User: The target is a type II toxin-antitoxin system VapC family toxin from the Terrabacteria group.

Target sequence: MKYALDSDVLGCAASEGQPLGDPVRRLPQEAESEMHVGSVLLLTEVLANPLREGRATELQLLGSLLAALSLHDITRSTALLATQLAAAYRLRAPDALHLACAVEAGASAFLTANRKDFRRGEILELGVLYPENLQPFTASARSRT

Starting minibinder: MSKVLETAKKLLKYFLGKGFKNKENIKLILEILAQIVEIEGDDEEDSEVVEEIKELIEEVLKKLQ

Co-folded model of the target and the binder:
């Protein structure tokens, strides 16, 4: 399974006390997992504030998570697809660019915490998952206790 | 801004202590940090941290080779 991650999912993974961060942090640690995908837009969206605010621990976690991804370039083709997706689904430009990168990279699902703008079953090009949906197979493996 | 530069330095030290799957992503982050040094590092007050950051970038680049 190759997931495409948006910025709020990385934000959850880097935040202390966020329960939804644990499933996301575990994705890069799984030996059988293919490298998951993100847009190069993630660099700007997740690094700028911790740099400005002096949040070194958060920045280190985000840098580690980014280094574990395959980052997809935003090309002219990406922008054209994002325009179509934004028009079809009323997405703001950053959301549409993340989704366009996910589709172009051949991701199996788009992983987001943004339930308002990415409702399951509404996007035809790619299935939407939320962090709590990552648990079904992991929970099954631990059911013996 | 000295806070931005100090935080960038801490990230670079963290990278020296870690192995990474995707070396190209680390190179992109290093390019961002190098550009920050060019923009934020004109203040003489920051000259020492600027030089440390430049040295750390070179060290991380060597590690990626």
């Amino acid at each position: 399974m190759k997931y495409a991650l948006d910025s709020d999912v990385l934000g959850c993974a880097a935040s202390e006390g966020q329960p939804l961060g644990d499933p996301v942090r575990r994705l890069p640690q799984e030996a059988e997992s293919e490298m998951h995908v993100g847009s190069v837009l993630l660099l700007t969206e997740v690094l700028a504030n911790p740099l400005r605010e002096g949040r070194a621990t958060e920045l280190q976690l985000l840098g580690s998570l980014l280094a574990a991804l395959s980052l997809h370039d935003i090309t002219r083709s990406t922008a054209l697809l994002a325009t179509q997706l934004a028009a079809a689904y009323r997405l703001r430009a950053p959301d549409a660019l993340h989704l366009a990168c996910a589709v172009e990279a051949g991701a199996s699902a788009f992983l987001t915490a943004n339930r308002k703008d990415f409702r399951r079953g509404e996007i035809l090009e790619l299935g939407v998952l939320y962090p709590e949906n990552l648990q079904p197979f992991t929970a099954s493996a631990r059911s013996r206790t | 801004m000295s806070k931005v530069l100090e935080t960038a330095k801490k990230l670079l030290k963290y990278f020296l202590g870690k192995g990474f799957k995707n070396k190209e992503n680390i190179k992109l982050i290093l390019e961002i940090l190098a550009q920050i040094v060019e923009i934020e590092g004109d203040d003489e007050e920051d000259s020492e941290v600027v030089e440390e950051i430049k040295e750390l970038i070179e060290e991380v680049l060597k590690k990626l080779q």

Expert: All structures and binding effects here are computer predictions, not measurements.

User: In the first trial, does the binder's Phe15→Ile variant lose affinity for the target?

Expert: Yes, much predicted affinity is lost, so the starting design remains the incumbent. Phe15, in helix 1, lies against target Gly63, whereas the variant cannot be placed reliably. Glycine leaves room on a helix surface, which a ring probably covers better than isoleucine.

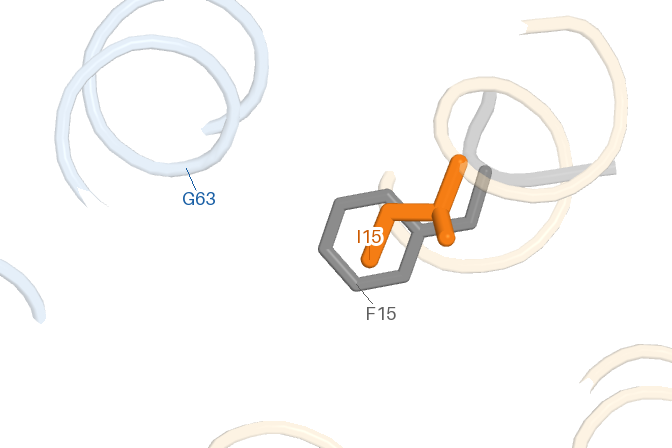
Phe15→Ile beside target Gly63, with the old side chain gray, the new one orange and target residues blue. Dashes in these pictures mark polar contacts in a single prediction; only those that persist from model to model count as bonds in the text.

User: Is the variant with Lys3→Met, Lys10→Thr, Asn22→Tyr and Ile26→Tyr a weaker or stronger partner?

Expert: Far weaker, the prediction suggests, with no dependable binding arrangement. The original lysines touch target Glu53, Gly54 and Ala56, Ile26 meets Ala67, and the loop's Asn22 hydrogen-bonds to the backbone of Ala67 and Leu69. Two tyrosines may crowd that patch.

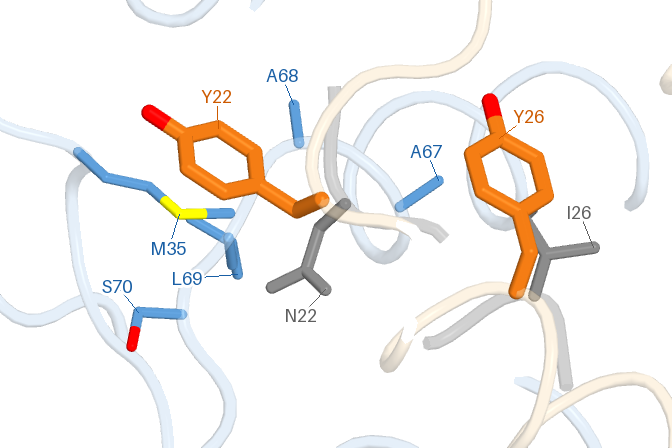
Asn22→Tyr and Ile26→Tyr near target Met35, Ala67 and Leu69.

User: Would Thr7→Leu, Tyr14→His, Leu28→Glu and Ile36→Val be a step backward?

Expert: Yes, predicted binding worsens sharply, and the variant's position is uncertain. In the incumbent, Thr7 meets target Leu51, Gly54 and Ala56, Tyr14 meets Gln60 and Ser64, and Ile36 grazes Leu51. Binder Leu28 rests on target Leu43, so a charge there is one plausible culprit.

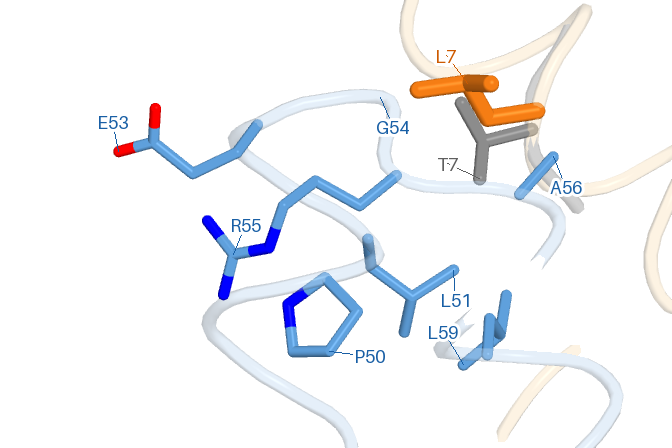
Thr7→Leu, overlaid on the incumbent's pose, near target Leu51, Gly54 and Ala56.

User: Claim: Asn22→Ser makes a better binder than the incumbent. Agree or disagree?

Expert: Disagree; it is predicted to bind far worse. Asn22 touches target Met35 besides making its two hydrogen bonds, while the serine variant finds no convincing fit. Serine can also hydrogen-bond, so the contacts leave this loss unexplained.

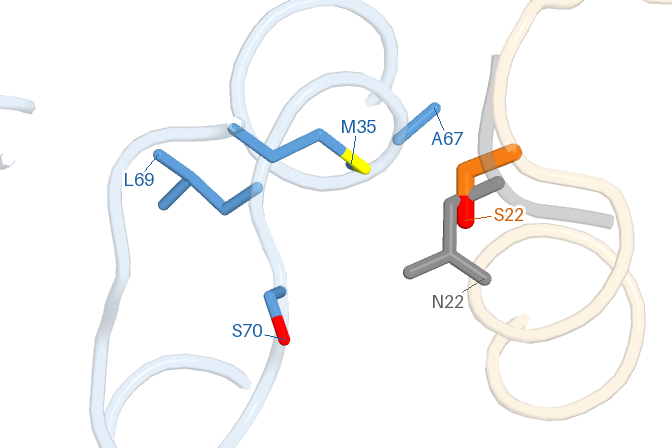
Asn22→Ser near target Met35, Ala67 and Leu69.

User: Does binding get worse or better with Thr7→Ser, Lys10→Ala, Asn25→Met and Ile36→Val?

Expert: Much worse, by prediction. Ser7 and Ala10 form hydrogen bonds with target Leu51 and Gln60, and Val36 still grazes Leu51. But Met25, in helix 2, trades asparagine's bonds to the backbone of target Leu66 and Leu69 for packing alone, and binder Asn22 loses its bond to Ala67. Those losses may outweigh the gains.

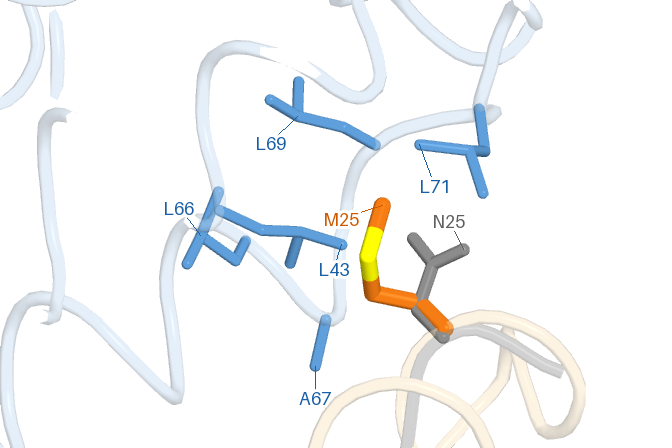
Asn25→Met among target Leu66, Ala67, Leu69 and Leu71.

User: Judge the Asn25→Thr variant: does binding drop?

Expert: No, predicted binding climbs steeply, making this the incumbent. Thr25 gives up the hydrogen bond to target Leu66 but keeps the one to Leu69, and nestles against Leu66, Ala67 and Leu71. Its hydroxyl and methyl seem to suit exposed backbone amid nonpolar side chains. Binder Lys10 also gains a backbone hydrogen bond with target Gln60.

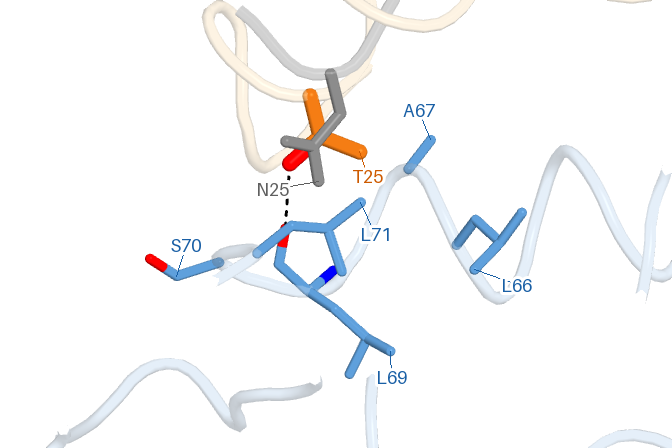
Asn25→Thr among target Leu66, Ala67, Leu69 and Leu71.

User: Does the variant with Tyr14→Phe, Gly19→Asp, Thr25→Asn and Leu33→Phe lose affinity?

Expert: Yes, the predicted loss is large. Phe14 keeps target Gln60, Phe33 reaches Leu51, and loop position 19 still makes no lasting contact. Asn25 recovers its bond to target Leu66 but stops packing against it. Undoing the threonine probably hurts, though the other replacements may contribute.

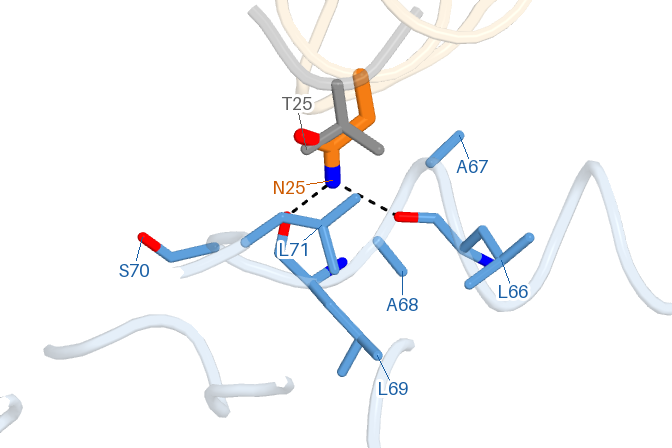
Thr25→Asn beside target Leu66, Ala67, Leu69 and Leu71.

User: Do Val4→Phe, Lys10→Phe, Leu11→Ala and Ile26→Thr make a weaker or stronger partner?

Expert: Much weaker, it appears from the prediction. Phe4 leans more fully on target Leu51 and Arg52, but Phe10 and Ala11 both lose Gln60, and Thr26 only brushes Ala67. Shrinking two hydrophobic side chains may loosen the interface.

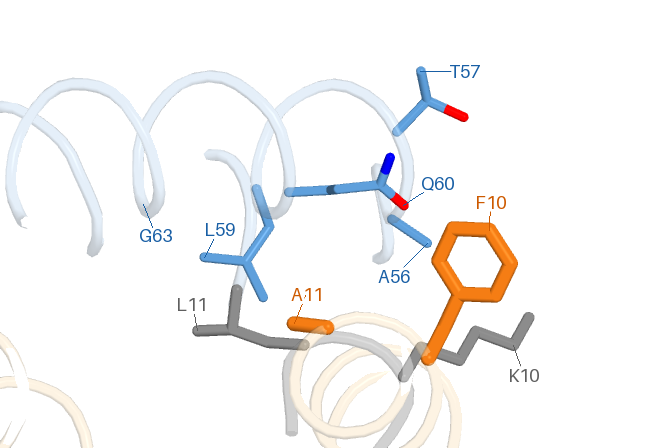
Lys10→Phe and Leu11→Ala near target Ala56, Leu59 and Gln60.

User: Would Asn22→Ser, now alongside Thr25, be a step backward?

Expert: No, a predicted step forward, and it becomes the incumbent. Ser22 keeps the contact with target Met35 and the hydrogen bonds to Ala67 and Leu69. No added contact explains the gain. This replacement fared badly alongside Asn25, so its effect seems to depend on that neighbor.

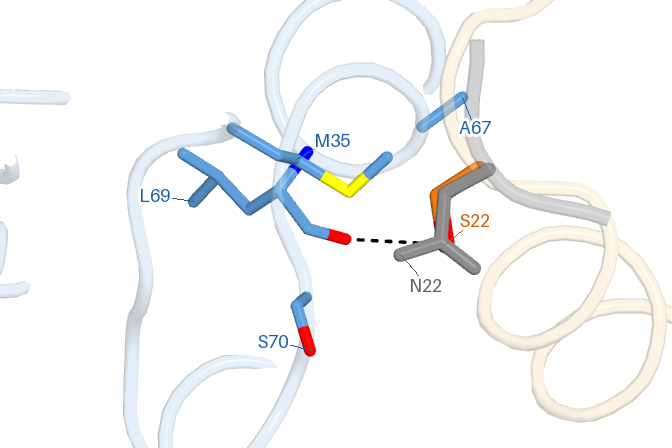
Asn22→Ser beside target Met35, Ala67, Leu69 and Ser70.

User: Claim: Val4→Lys, Thr7→Ala, Tyr14→Leu and Val37→Ala beat the incumbent. Agree or disagree?

Expert: Agree, predicted binding is better, and all four carry forward. Lys4 rests on target Leu51, which valine only grazed. Ala7 leaves Leu51 but keeps Gly54 and Ala56, Leu14 retains Gln60, and position 37 remains uninvolved. Binder Phe20 and Ile36 gain target Ser64 and Leu51. Helix-friendly side chains may help, but no single replacement can be credited.

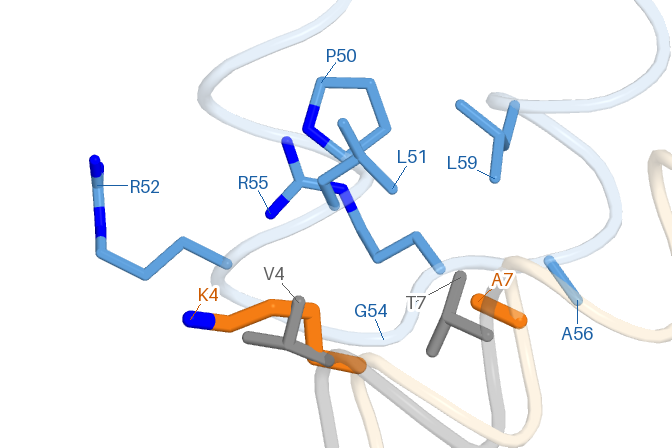
Thr7→Ala and Val4→Lys near target Leu51, Gly54 and Ala56.

User: Does binding get worse or better with Phe20→Gln?

Expert: Far worse, most likely. Phe20, in the loop, covers target Ser64 and Ala67, whereas Gln20 holds no stable contact. A flexible, polar side chain seems a poor substitute for a ring over these small residues.

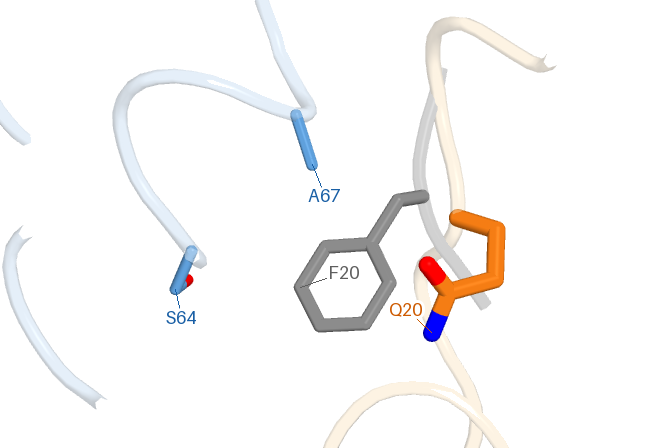
Phe20→Gln beside target Ser64 and Ala67.

User: Judge Lys10→Ala, Phe20→Gln, Thr25→Ile and Ile26→Val together: does binding drop?

Expert: Yes, predicted binding drops steeply, with no trustworthy pose. Gln20 was already damaging alone, and Ile25 lacks a hydroxyl to offer target Leu69. The shorter side chains at 10 and 26 may also reach target Ala56 and Ala67 less well.

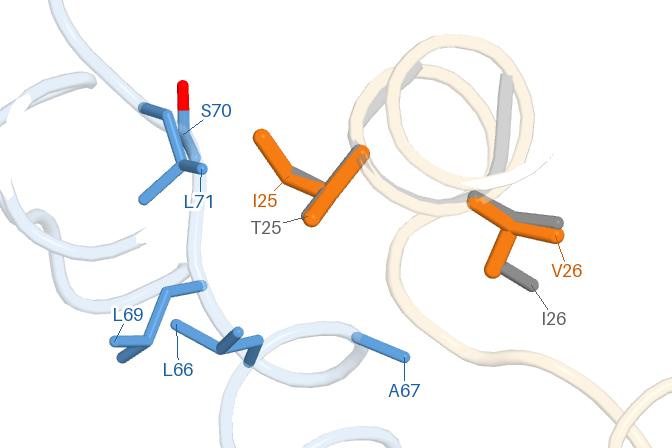
Thr25→Ile and Ile26→Val, overlaid on the incumbent's pose, near target Leu66, Ala67 and Leu69.

User: Does the Ile39→Tyr variant lose affinity?

Expert: No, predicted affinity is about the same, and the incumbent stays. Neither side chain at this helix 2 position keeps contact with the target, which probably explains the tolerance.

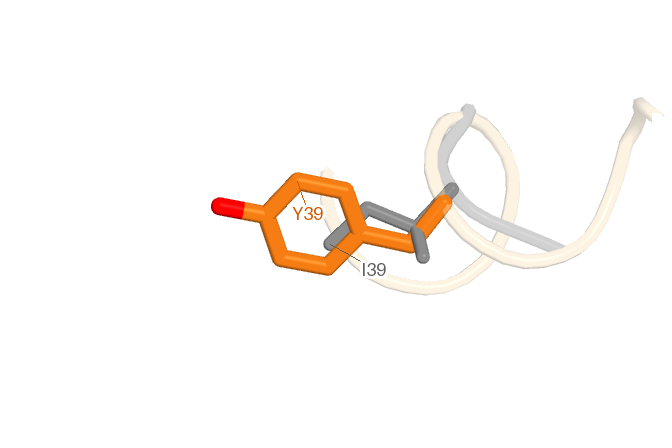
Ile39→Tyr, with no target residue close enough to draw.

User: Is the variant with Lys4→Leu, Phe15→Tyr, Ser22→Lys and Ile36→Met a weaker or stronger partner?

Expert: Far weaker, it appears, with no well-defined complex predicted. Binder Lys4 and Ile36 normally share target Leu51. Tyr15 would bring a hydroxyl toward target Gly63, and Lys22 a long, charged chain where serine bonds to the backbone. Either could disturb the fit.

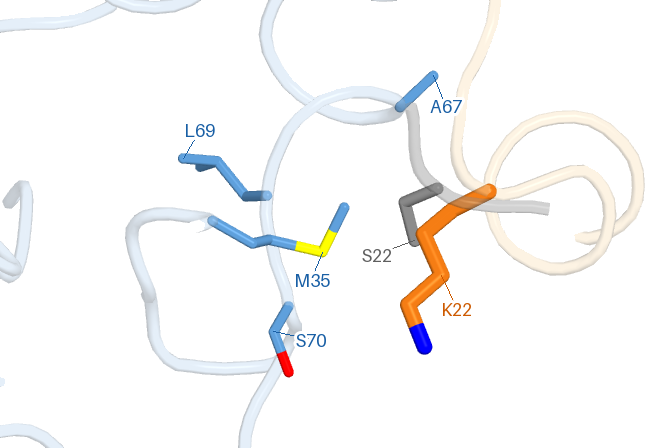
Ser22→Lys near target Met35, Ala67 and Leu69.

User: Would Lys10→Asn, Lys21→Met, Ile32→Phe and Ile36→Lys be a step backward?

Expert: Yes, predicted binding worsens greatly, and the placement becomes unreliable. Lys10 normally meets target Ala56 and Gln60, while the loop's Lys21 hydrogen-bonds to the backbone of target Pro28, which methionine's side chain cannot do. Replacing helix 2's isoleucines also risks crowding target Leu43 and putting charge against Leu51.

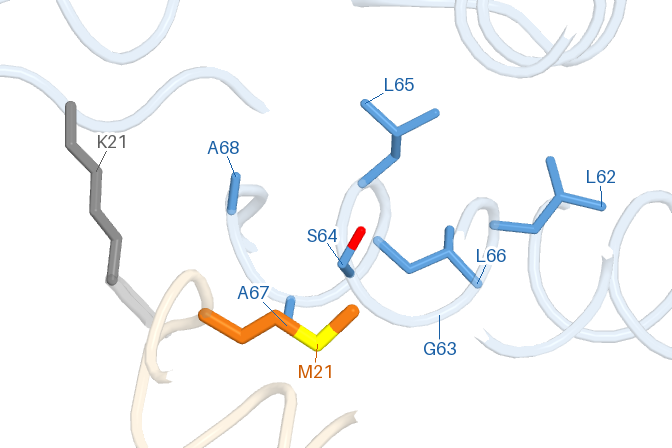
Lys21→Met, overlaid on the incumbent's pose, near target Ser64, Ala67 and Ala68.

User: Claim: Leu11→Phe, Leu14→Phe, Phe20→His and Leu28→Phe improve on the incumbent. Agree or disagree?

Expert: Disagree; predicted binding is far worse, without a credible pose. The three binder leucines fit against target Leu59, Gln60, Leu43 and Leu71, where rings may be too bulky in combination. Histidine also makes the cover over target Ser64 and Ala67 more polar.

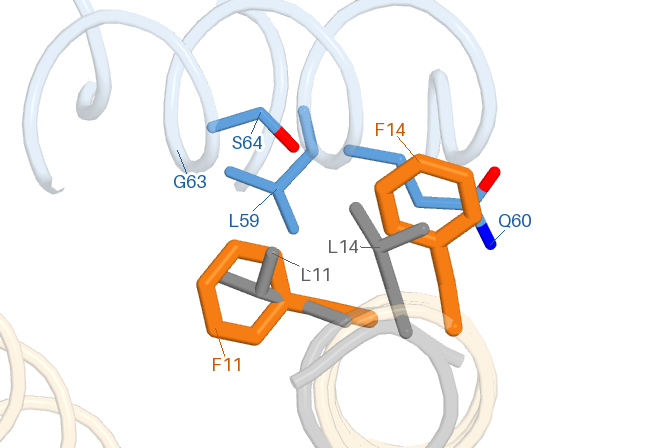
Leu11→Phe and Leu14→Phe near target Leu59, Gln60 and Gly63.

User: Does binding get worse or better with Ser22→Met?

Expert: Worse, most likely. Met22 spreads across target Met35 and Ala67 through Ser70, but both of serine's hydrogen bonds vanish, as does binder Lys21's bond to target Pro28. Broader packing apparently cannot make up for them.

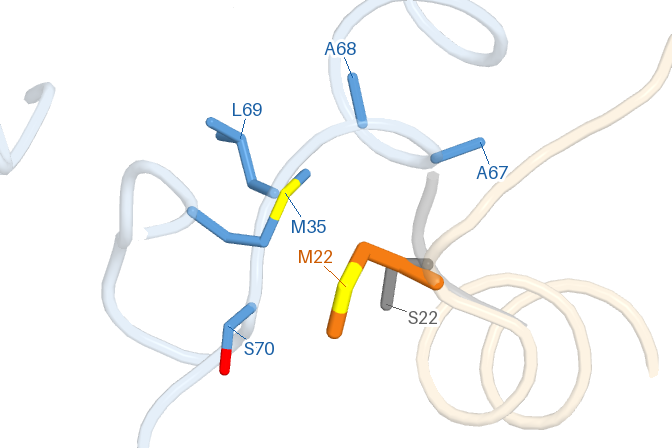
Ser22→Met beside target Met35, Ala67, Ala68, Leu69 and Ser70.

User: Judge Ala7→Met, Ala8→Arg, Leu28→Arg and Ile29→Ala: does binding drop?

Expert: Yes, it drops heavily in the prediction, and no clear pose emerges. Ala7 sits against target Gly54 and Ala56, and Ala8 skims Leu59, so longer chains may clash. In helix 2, Arg28 would bring charge to target Leu43 and Leu71, while Ala29 would probably fall short of Leu66.

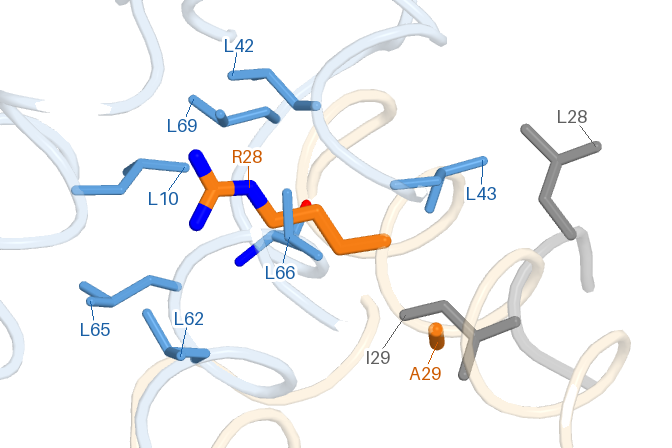
Leu28→Arg and Ile29→Ala, overlaid on the incumbent's pose, near target Leu43 and Leu66.

User: Which design is best overall?

Expert: The incumbent carrying Val4→Lys, Thr7→Ala, Tyr14→Leu, Asn22→Ser, Asn25→Thr and Val37→Ala. It is predicted to bind far better than the start, with a confidently modelled interface.

Final sequence: MSKKLEAAKKLLKLFLGKGFKSKETIKLILEILAQIAEIEGDDEEDSEVVEEIKELIEEVLKKLQ

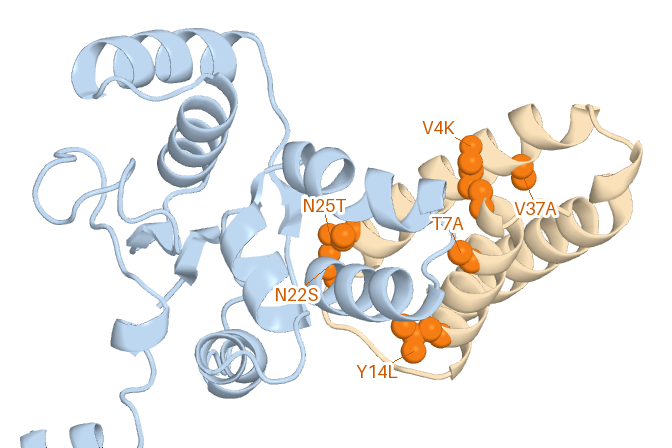
The final complex, with the target pale blue, the binder pale orange and side chains that differ from the start as orange spheres.

User: What does this target want from a binder?

Expert: The predictions favor compact hydrogen-bonding residues facing the target backbone around Ala67 and Leu69: threonine at binder position 25 and, in its company, serine at 22. They also favor phenylalanines at 15 and 20, covering target Gly63, Ser64 and Ala67.

Less certainly, since these positions changed only in groups, they favor aliphatic side chains at binder positions 11, 26, 28, 29, 32 and 36, against target Leu43, Leu51, Leu59, Leu66, Ala67 and Leu71. The same caution applies to a small residue at 7, leucine at 14 and lysines at 4, 10 and 21.

They argue against giving up either phenylalanine or trading the hydrogen bonds at 22 for bulk, and probably against placing charged groups on the target's leucine patch around Leu43 and Leu71.